The target is a DUF4325 domain-containing protein from Methanospirillum.

Target sequence: MNIKVITLTGEHCISVDDGQKIFDLVHPLLEKGEDVTLDFTDIHICASPFFNTAIGQLLRDIPIEQLQGHLKFVNLSPYGNQVAKKVISNAKEYYTNPNLQKAIDDTLLGIAESA

Starting minibinder sequence: SMTAFERFKEILNNPDASFTKEQVLKIAKKFLKELKKSDSEQAKKDRAAIVRYIMKYLRFYPN

In silico complex, binder last:
Amino acid sequence: MNIKVITLTGEHCISVDDGQKIFDLVHPLLEKGEDVTLDFTDIHICASPFFNTAIGQLLRDIPIEQLQGHLKFVNLSPYGNQVAKKVISNAKEYYTNPNLQKAIDDTLLGIAESA
Amino acid sequence: SMTAFERFKEILNNPDASFTKEQVLKIAKKFLKELKKSDSEQAKKDRAAIVRYIMKYLRFYPN
């Protein structure tokens, strides 16, 4: 399936909210073993919060080998590809290292619970 | 009218701005500290929403 990202996000791929829209569409397709292509035509600004949510979150349930085999990005800028690769690498480490996962989550939750 | 959570998101999602992990956390702390001054249901909802948002925003940020 080919998904034109701008139709879901507008011109910018920066927000958690827009990343979640992409995740919600892509996740069930990949779980069924379908091929998905994300088309970034006309997207000029990308940031890691978008990719964390849209792509990194997939590694919770989907093995990296399955993700690499079935999910493709086209027309993504060199910078966008660099950010996406970094996010995928970080998410793989997060989900395969329980001590790292706990350390990151405890740090972020500690800010919320500081009294 | 905009909630505190909506204002928080507007700051972070400005396409002309870029923030380090530390800057995001500082902004979040400022909002959470101000929201703790109120016992309203909306303030409680906004605090929870900000926490959930920064978890997704920063979980895979490089150190």
């Amino acid at each position: 399936m080919n998904i034109k990202v701008i139709t879901l996000t507008g011109e910018h791929c920066i927000s958690v909210d827009d990343g979640q829209k992409i995740f919600d569409l892509v996740h069930p397709l990949l779980e069924k073993g379908e091929d998905v292509t994300l088309d970034f035509t006309d997207i000029h600004i990308c940031a890691s919060p978008f990719f964390n949510t849209a792509i990194g979150q997939l590694l919770r349930d989907i093995p990296i080998e399955q993700l690499q085999g079935h999910l493709k990005f086209v027309n993504l800028s060199p910078y966008g590809n660099q950010v996406a690769k970094k996010v995928i690498s970080n998410a793989k480490e997060y989900y395969t290292n329980p001590n790292l996962q706990k350390a990151i989550d405890d740090t972020l939750l500690g800010i919320a619970e500081s009294a | 009218s905009m909630t505190a959570f909506e204002r928080f998101k507007e700051i972070l999602n400005n396409p002309d701005a870029s923030f380090t992990k530390e800057q995001v956390l500082k902004i979040a702390k400022k909002f959470l500290k101000e929201l703790k001054k109120s016992d309203s249901e909306q303030a409680k909802k906004d605090r929870a929403a900000i926490v959930r948002y920064i978890m997704k925003y920063l979980r895979f940020y490089p150190n």

All structures and binding outcomes here are predicted computationally, not measured in an experiment.

## Design 1: Lys9 and Val51

The starting binder is the first working design. Its Lys9, in helix 1, forms a salt bridge with the target's Asp17, and its Val51, in helix 3, rests against the target's Ala112. With Lys9 to Glu and Val51 to Met, predicted binding comes out far weaker, and neither substitution is kept.

No reliable bound structure emerges. Replacing an attraction to Asp17 with a repulsion is a plausible cause, though the longer methionine may contribute.

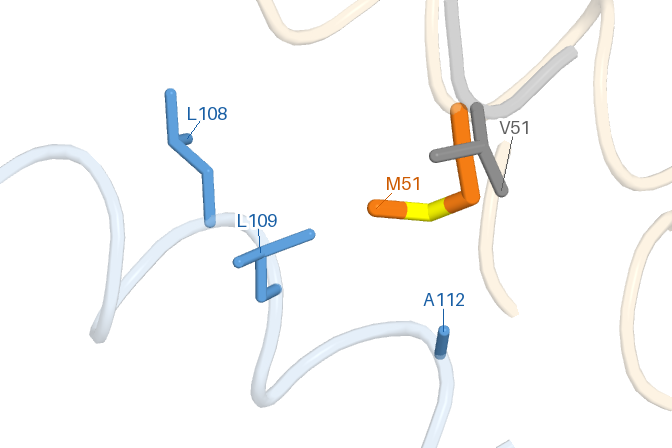
Val51 to Met, with the old side chain in gray, the new one in orange, and the target's Leu108, Leu109 and Ala112 in blue. Throughout, dashed lines are the polar contacts of just the one model drawn; the description keeps to bonds found in a majority of the models.

## Design 2: Lys56 and Tyr61

Lys56, in the binder's helix 3, touches the target's Val16 and hydrogen-bonds to its Gln20. Tyr61, in the following loop, only grazes the target. The variant with Lys56 to Phe and Tyr61 to Val is predicted to underperform the working design and is set aside.

Phe56 lies against the target's Val16 and Gln57, Val61 finds no lasting partner, and the binder's Pro62 loses the target's Lys86. The loop may sit less well, but either substitution could be responsible.

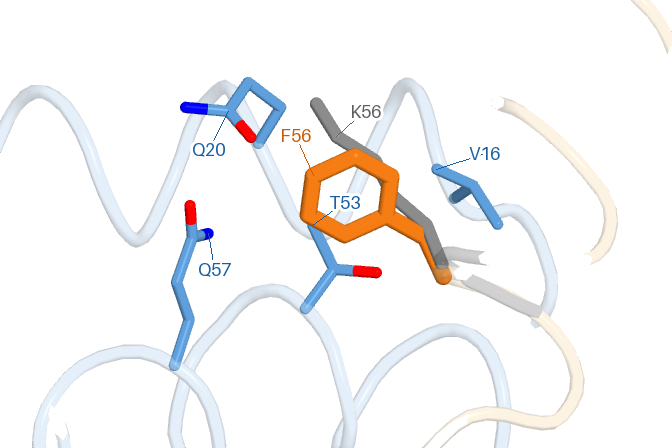
Lys56 to Phe, with the target's Val16, Gln20, Thr53 and Gln57.

## Design 3: Leu32 and Lys56

This design pairs Leu32 to Ile with Lys56 to Glu. Leu32, in helix 2, touches the target's Ala112, while Lys56 meets the target's Val16 and Gln20. The modelled interaction benefits, and this becomes the working design.

Ile32 reaches the target's Ala115 as well as Ala112. Glu56 keeps Val16 and trades the Gln20 bond for a backbone hydrogen bond with the target's Asn52, while the binder's Phe60 gains the target's Val87. A closer fit may explain the gain, though neither substitution can be credited alone.

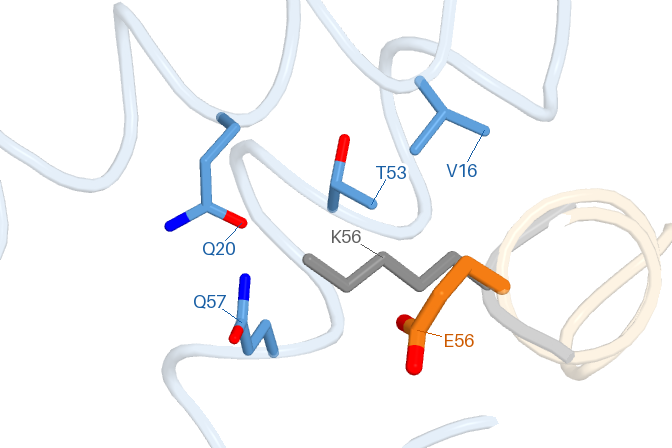
Lys56 to Glu, with the target's Val16, Gln20, Thr53 and Gln57.

## Design 4: Pro62

Pro62, in the binder's C-terminal loop, sits against the target's Ser48 and Lys86. With Pro62 to Trp, computed binding is weaker than for the working design, so proline stays.

The tryptophan contacts the target's Ile104 instead. Its neighbors adjust too: Phe60 loses its packing against the target's Asn90, and Tyr61 exchanges the target's Pro49 for Lys86. The compact, rigid proline probably holds the loop in a shape that suits this surface.

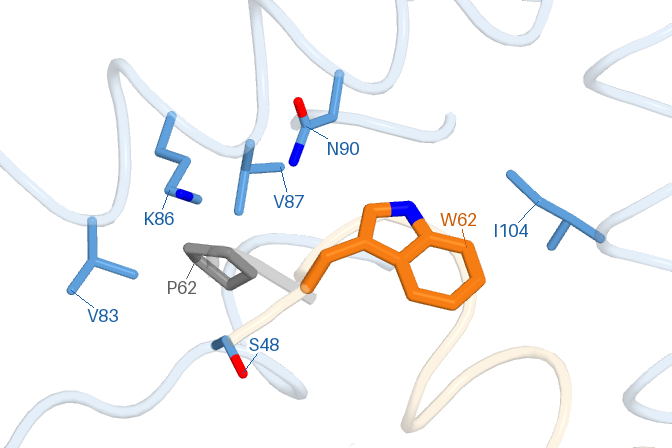
Pro62 to Trp, with target residues including Ser48, Lys86, Asn90 and Ile104.

## Design 5: Lys36 and Leu58

The binder's Lys36, in helix 2, hydrogen-bonds to the target's backbone at Ala112 and Ala115. Leu58, in helix 3, leans on the target's Leu108. Predicted binding for the variant with Lys36 to Tyr and Leu58 to Ser falls far short of the working design, and both are dropped.

The binder cannot be placed with confidence. Tyrosine may be unable to mimic lysine's flexible reach to the backbone, and serine removes a hydrophobic side chain. Either loss could matter.

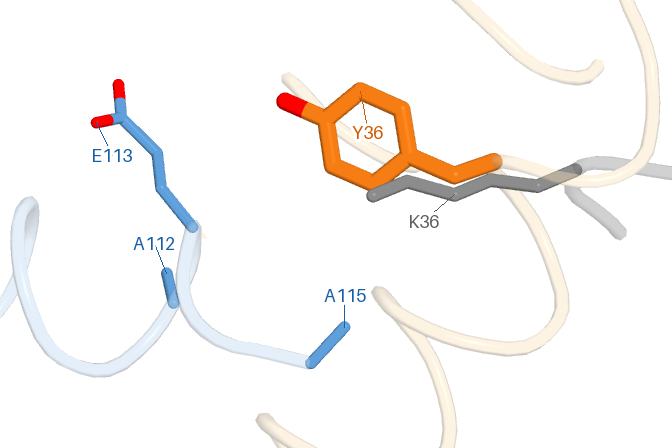
Lys36 to Tyr, with the target's Ala112, Glu113 and Ala115.

## Design 6: Tyr61

Next comes Tyr61 to Ser in the binder's loop, where the tyrosine now rests on the target's Ser48 and Pro49. The predicted interaction improves, and Ser61 joins the working design.

The ring's contacts give way to a backbone hydrogen bond with the target's Asn90. A small polar residue may let the main chain settle closer to the target than a bulky ring allows.

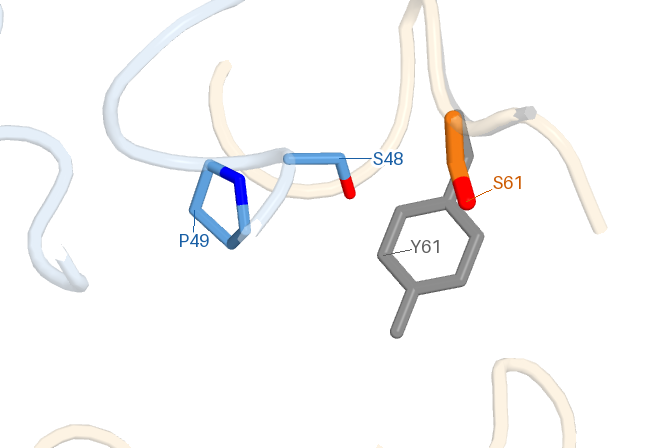
Tyr61 to Ser, with the target's Ser48 and Pro49.

## Design 7: Tyr57

The binder's Tyr57, in helix 3, lies against the target's Val16 and Pro49 and makes a backbone hydrogen bond with its Asn52. With Tyr57 to Trp, binding is predicted to be weaker than for the working design, so tyrosine remains.

Tryptophan keeps the same partners, so the contacts do not explain the drop.

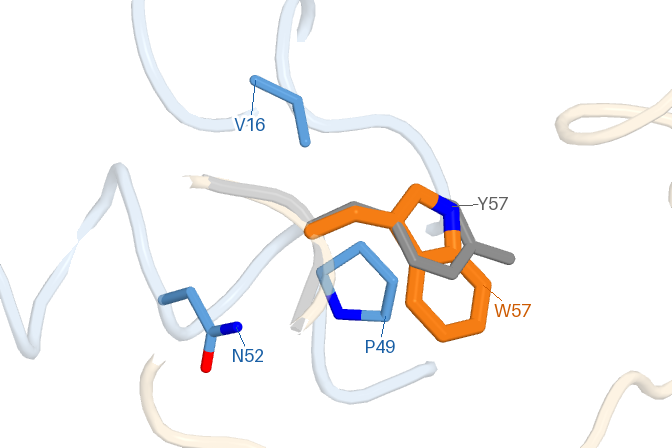
Tyr57 to Trp, with the target's Val16, Pro49 and Asn52.

## Design 8: Lys29

Lys29, in the binder's helix 2, runs along the target's Ile111 and Ala115. The Lys29 to Arg variant's computed binding parallels that of the working design, which stays as it is.

Arg29 keeps only Ile111. Elsewhere, the binder's Lys36 gains a hydrogen bond to the target's Ala112 backbone, and the binder's Ile54 meets Ile111. Both side chains are long and positive, which may make them interchangeable here.

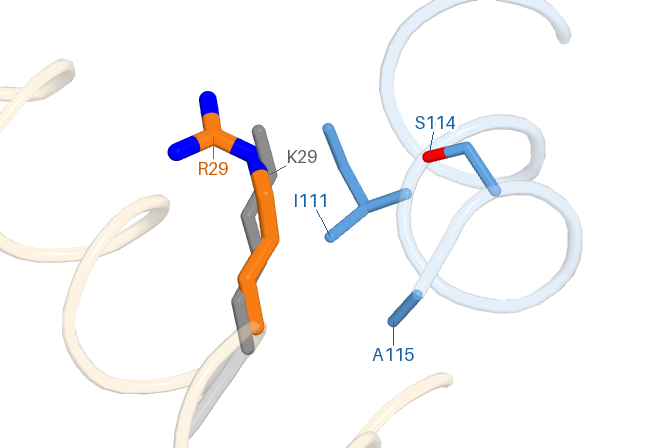
Lys29 to Arg, with the target's Ile111, Ser114 and Ala115.

## Design 9: Lys9

Lys9 to Ala trims the binder side chain that pairs with the target's Asp17. The modelled interaction suffers badly, and lysine is retained.

No dependable binding arrangement is found. Alanine adds neither bulk nor a repelling charge, so simply losing the salt bridge is the likely cause.

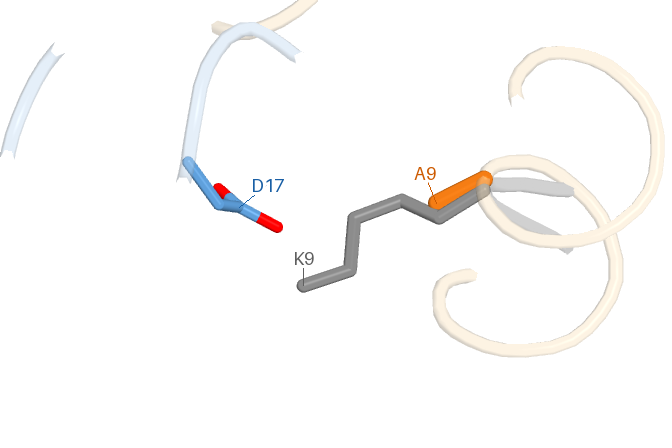
Lys9 to Ala, laid onto the working design's pose beside the target's Asp17.

## Design 10: Asn13 and Ser61

The binder's Asn13, in helix 1, touches the target's Ser15, and Ser61 has its backbone bond with the target's Asn90. With Asn13 to Asp and Ser61 to Phe, predicted binding comes out far weaker than for the working design. Neither is carried forward.

Asp13 still touches Ser15 but brings a negative charge near the target's Asp17. Phe61 loses the hydrogen bond and merely brushes the target's Ser48, Asn52 and Asn90. Repulsion, a poorly seated loop or both could be at work.

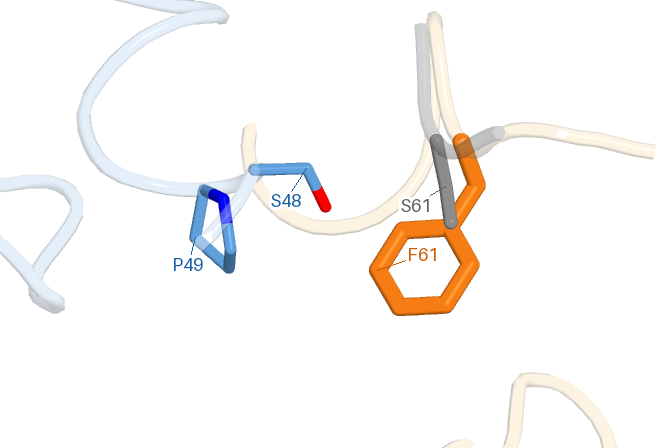
Ser61 to Phe, with the target's Ser48 and Pro49.

## Design 11: Lys9

Lys9 to Leu puts a sizeable hydrophobic side chain where the binder forms its salt bridge with the target's Asp17. This variant is predicted to underperform the working design by a wide margin and is discarded.

As with alanine, there is no trustworthy bound structure. Hydrocarbon bulk apparently cannot stand in for the positive charge.

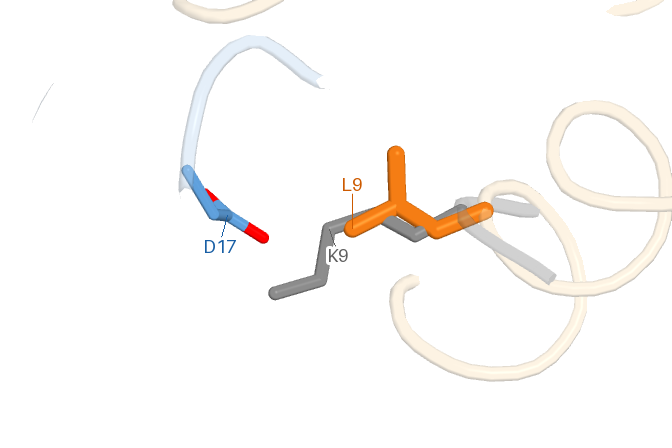
Lys9 to Leu, laid onto the working design's pose beside the target's Asp17.

## Design 12: Tyr53 and Tyr57

Tyr53 to Val and Tyr57 to Phe both alter the binder's helix 3. Both tyrosines touch the target's Val16, and Tyr57 also engages the target's Pro49 and Asn52. The computed interaction suffers greatly, so the tyrosines stay.

The prediction yields no convincing complex. Valine removes an aromatic ring and is less suited to a helix, while phenylalanine removes a hydroxyl. The first is the larger chemical change, but their effects cannot be separated.

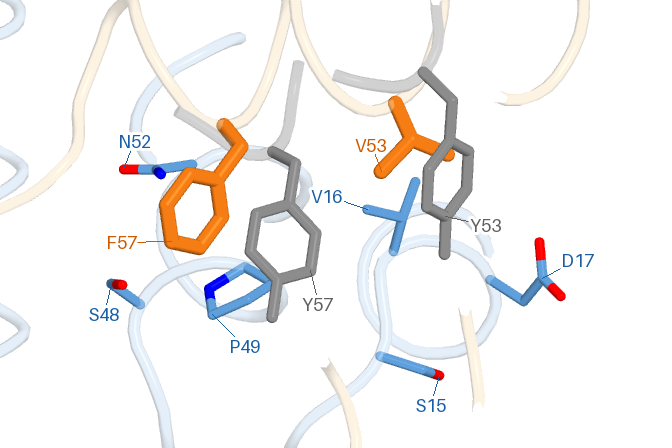
Tyr53 to Val and Tyr57 to Phe, with target residues including Val16, Pro49 and Asn52.

## Design 13: Ile54

Ile54, in the binder's helix 3, makes only glancing contact with the target's Ala112. With Ile54 to Thr, predicted binding comes out stronger, and the working design takes on the substitution.

Thr54 rests against the target's Ile111. In helix 2, the binder's Ile32 gains Ile111 as Leu25 loses it, Lys33 reaches the target's Ala115, and Lys36 bonds to the Ala112 backbone. The smaller side chain may let both helices settle better around the target's C-terminal end.

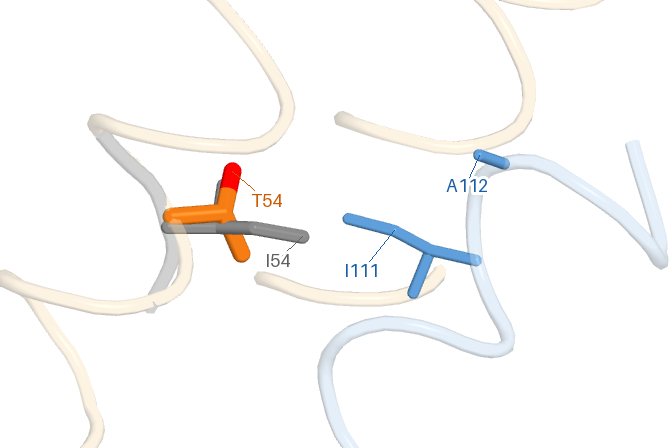
Ile54 to Thr, with the target's Ile111 and Ala112.

## Design 14: Lys29 and Lys33

In the binder's helix 2, Lys29 touches the target's Ile111 and Ala115, and Lys33 also touches Ala115. The variant with Lys29 to Arg and Lys33 to Arg roughly matches the working design in modelled binding and is not adopted.

Arg29 keeps both partners, while Arg33 only skims Ala115. That contact at position 33 seems to count for little.

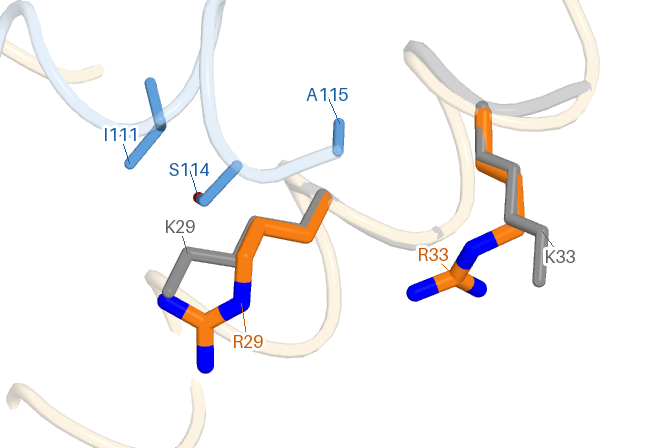
Lys29 to Arg and Lys33 to Arg, with the target's Ile111, Ser114 and Ala115.

## Design 15: Lys29

Lys29 to Arg now appears alone in a binder carrying Thr54, where the lysine touches the target's Ile111 and Ala115. The predicted interaction is essentially unaffected, and the working design stands.

Arg29 holds Ile111 and lets go of Ala115, suggesting that this position can do without the latter.

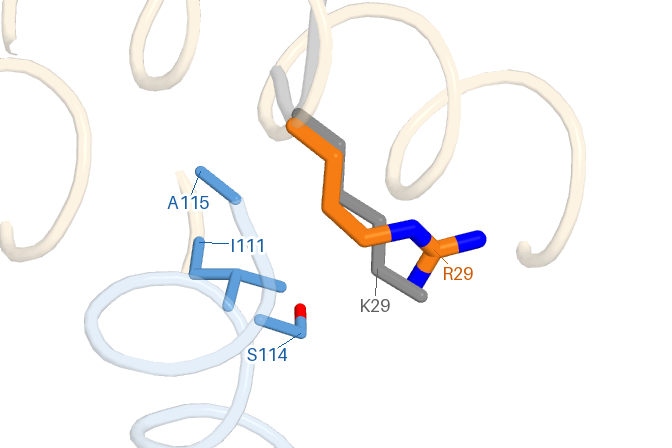
Lys29 to Arg, beside the target's Ile111, Ser114 and Ala115.

## Design 16: Asn13

The binder's Asn13 sits against the target's Ser15. With Asn13 to Asp alone, computed binding comes out about equal to the working design, which keeps asparagine.

Asp13 retains Ser15, while the binder's Pro15 and Leu25 pick up the target's Ile14 and Ile111, respectively. This points to Ser61 to Phe as the likelier problem in design 10, although that binder lacks Thr54 and has Asp13 close to the target's Asp17.

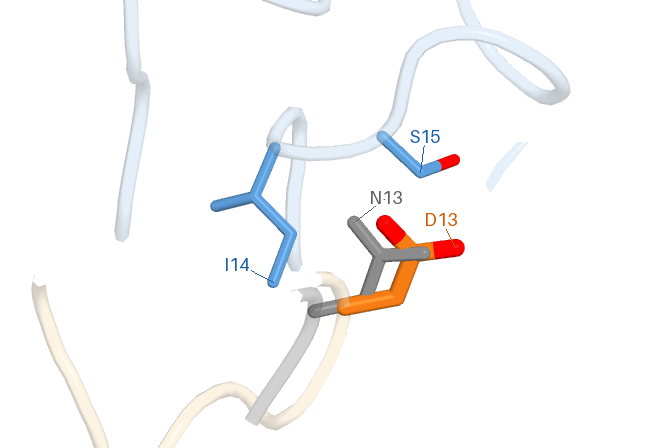
Asn13 to Asp, with the target's Ile14 and Ser15.

## Design 17: Ser18 and Lys29

Ser18 lies in a binder loop with no persistent target contact, while Lys29 touches the target's Ile111 and Ala115. Predicted binding for the variant with Ser18 to Lys and Lys29 to Arg parallels the working design, and neither is kept.

Lys18 finds no stable partner either, and Arg29 touches only Ile111. Position 18 probably lies outside the binding surface.

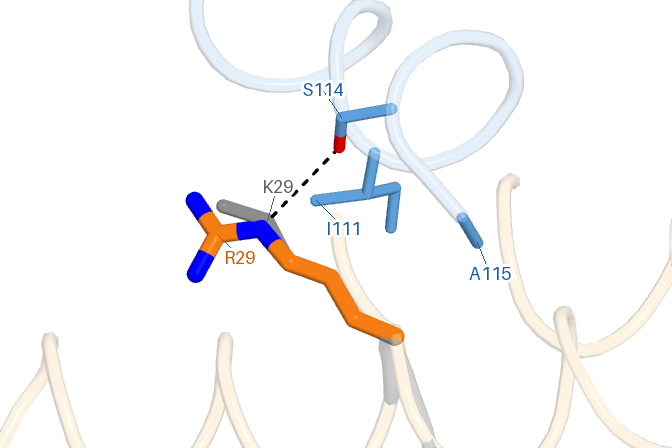
Lys29 to Arg, shown with the target's Ile111, Ser114 and Ala115.

## What this target wants

The best binder overall is design 13, which carries Leu32 to Ile, Ile54 to Thr, Lys56 to Glu and Tyr61 to Ser. Its interface is modelled with confidence, and its predicted binding is far better than that of the starting binder.

Final sequence: SMTAFERFKEILNNPDASFTKEQVLKIAKKFIKELKKSDSEQAKKDRAAIVRYTMEYLRFSPN

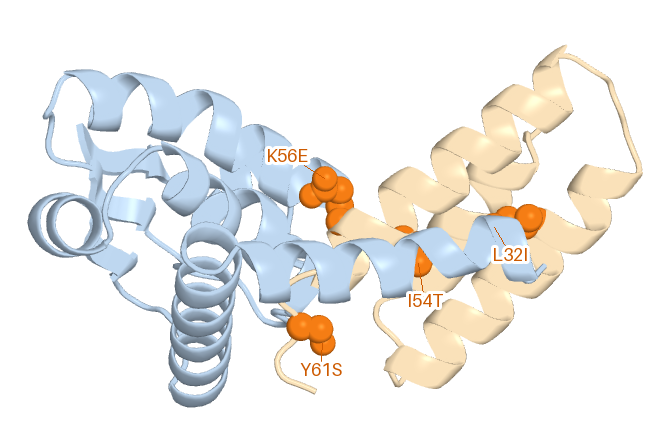
The final complex, with the target in pale blue, the binder in pale orange, and the side chains that differ from the start as orange spheres.

The predictions favor a positive charge at binder position 9, opposite the target's Asp17. Every design lacking this lysine fares far worse. They also favor keeping the binder's Tyr53 and Tyr57 over the target's hydrophobic Val16, with Tyr57 reaching the target's Pro49. Even tryptophan is a poorer choice at 57.

The target's C-terminal helix is met largely by nonpolar side chains: the binder's Ile32, Val51, Met55 and Leu58 cover the target's Leu108, Leu109, Ile111 and Ala112. Threonine is preferred to isoleucine at binder position 54, and the binder's Lys36 supplies hydrogen bonds to the target's backbone. Replacing Lys36 and Leu58 together is strongly disfavored.

Toward the binder's own C-terminus, Glu56 makes a backbone bond with the target's Asn52, though its benefit is seen only alongside Ile32. Arg59 engages the target's Tyr94 and Asp105, and Phe60 nestles among target residues including Val87, Ala91, Tyr94 and Tyr95. Arg59 and Phe60 are never varied, so their importance is inferred from contacts alone. After them, the predictions favor a small serine at 61 and proline at 62, with large aromatic rings best avoided at both. The substitutions tried at binder positions 18, 29 and 33, and at 13 on its own, make little predicted difference.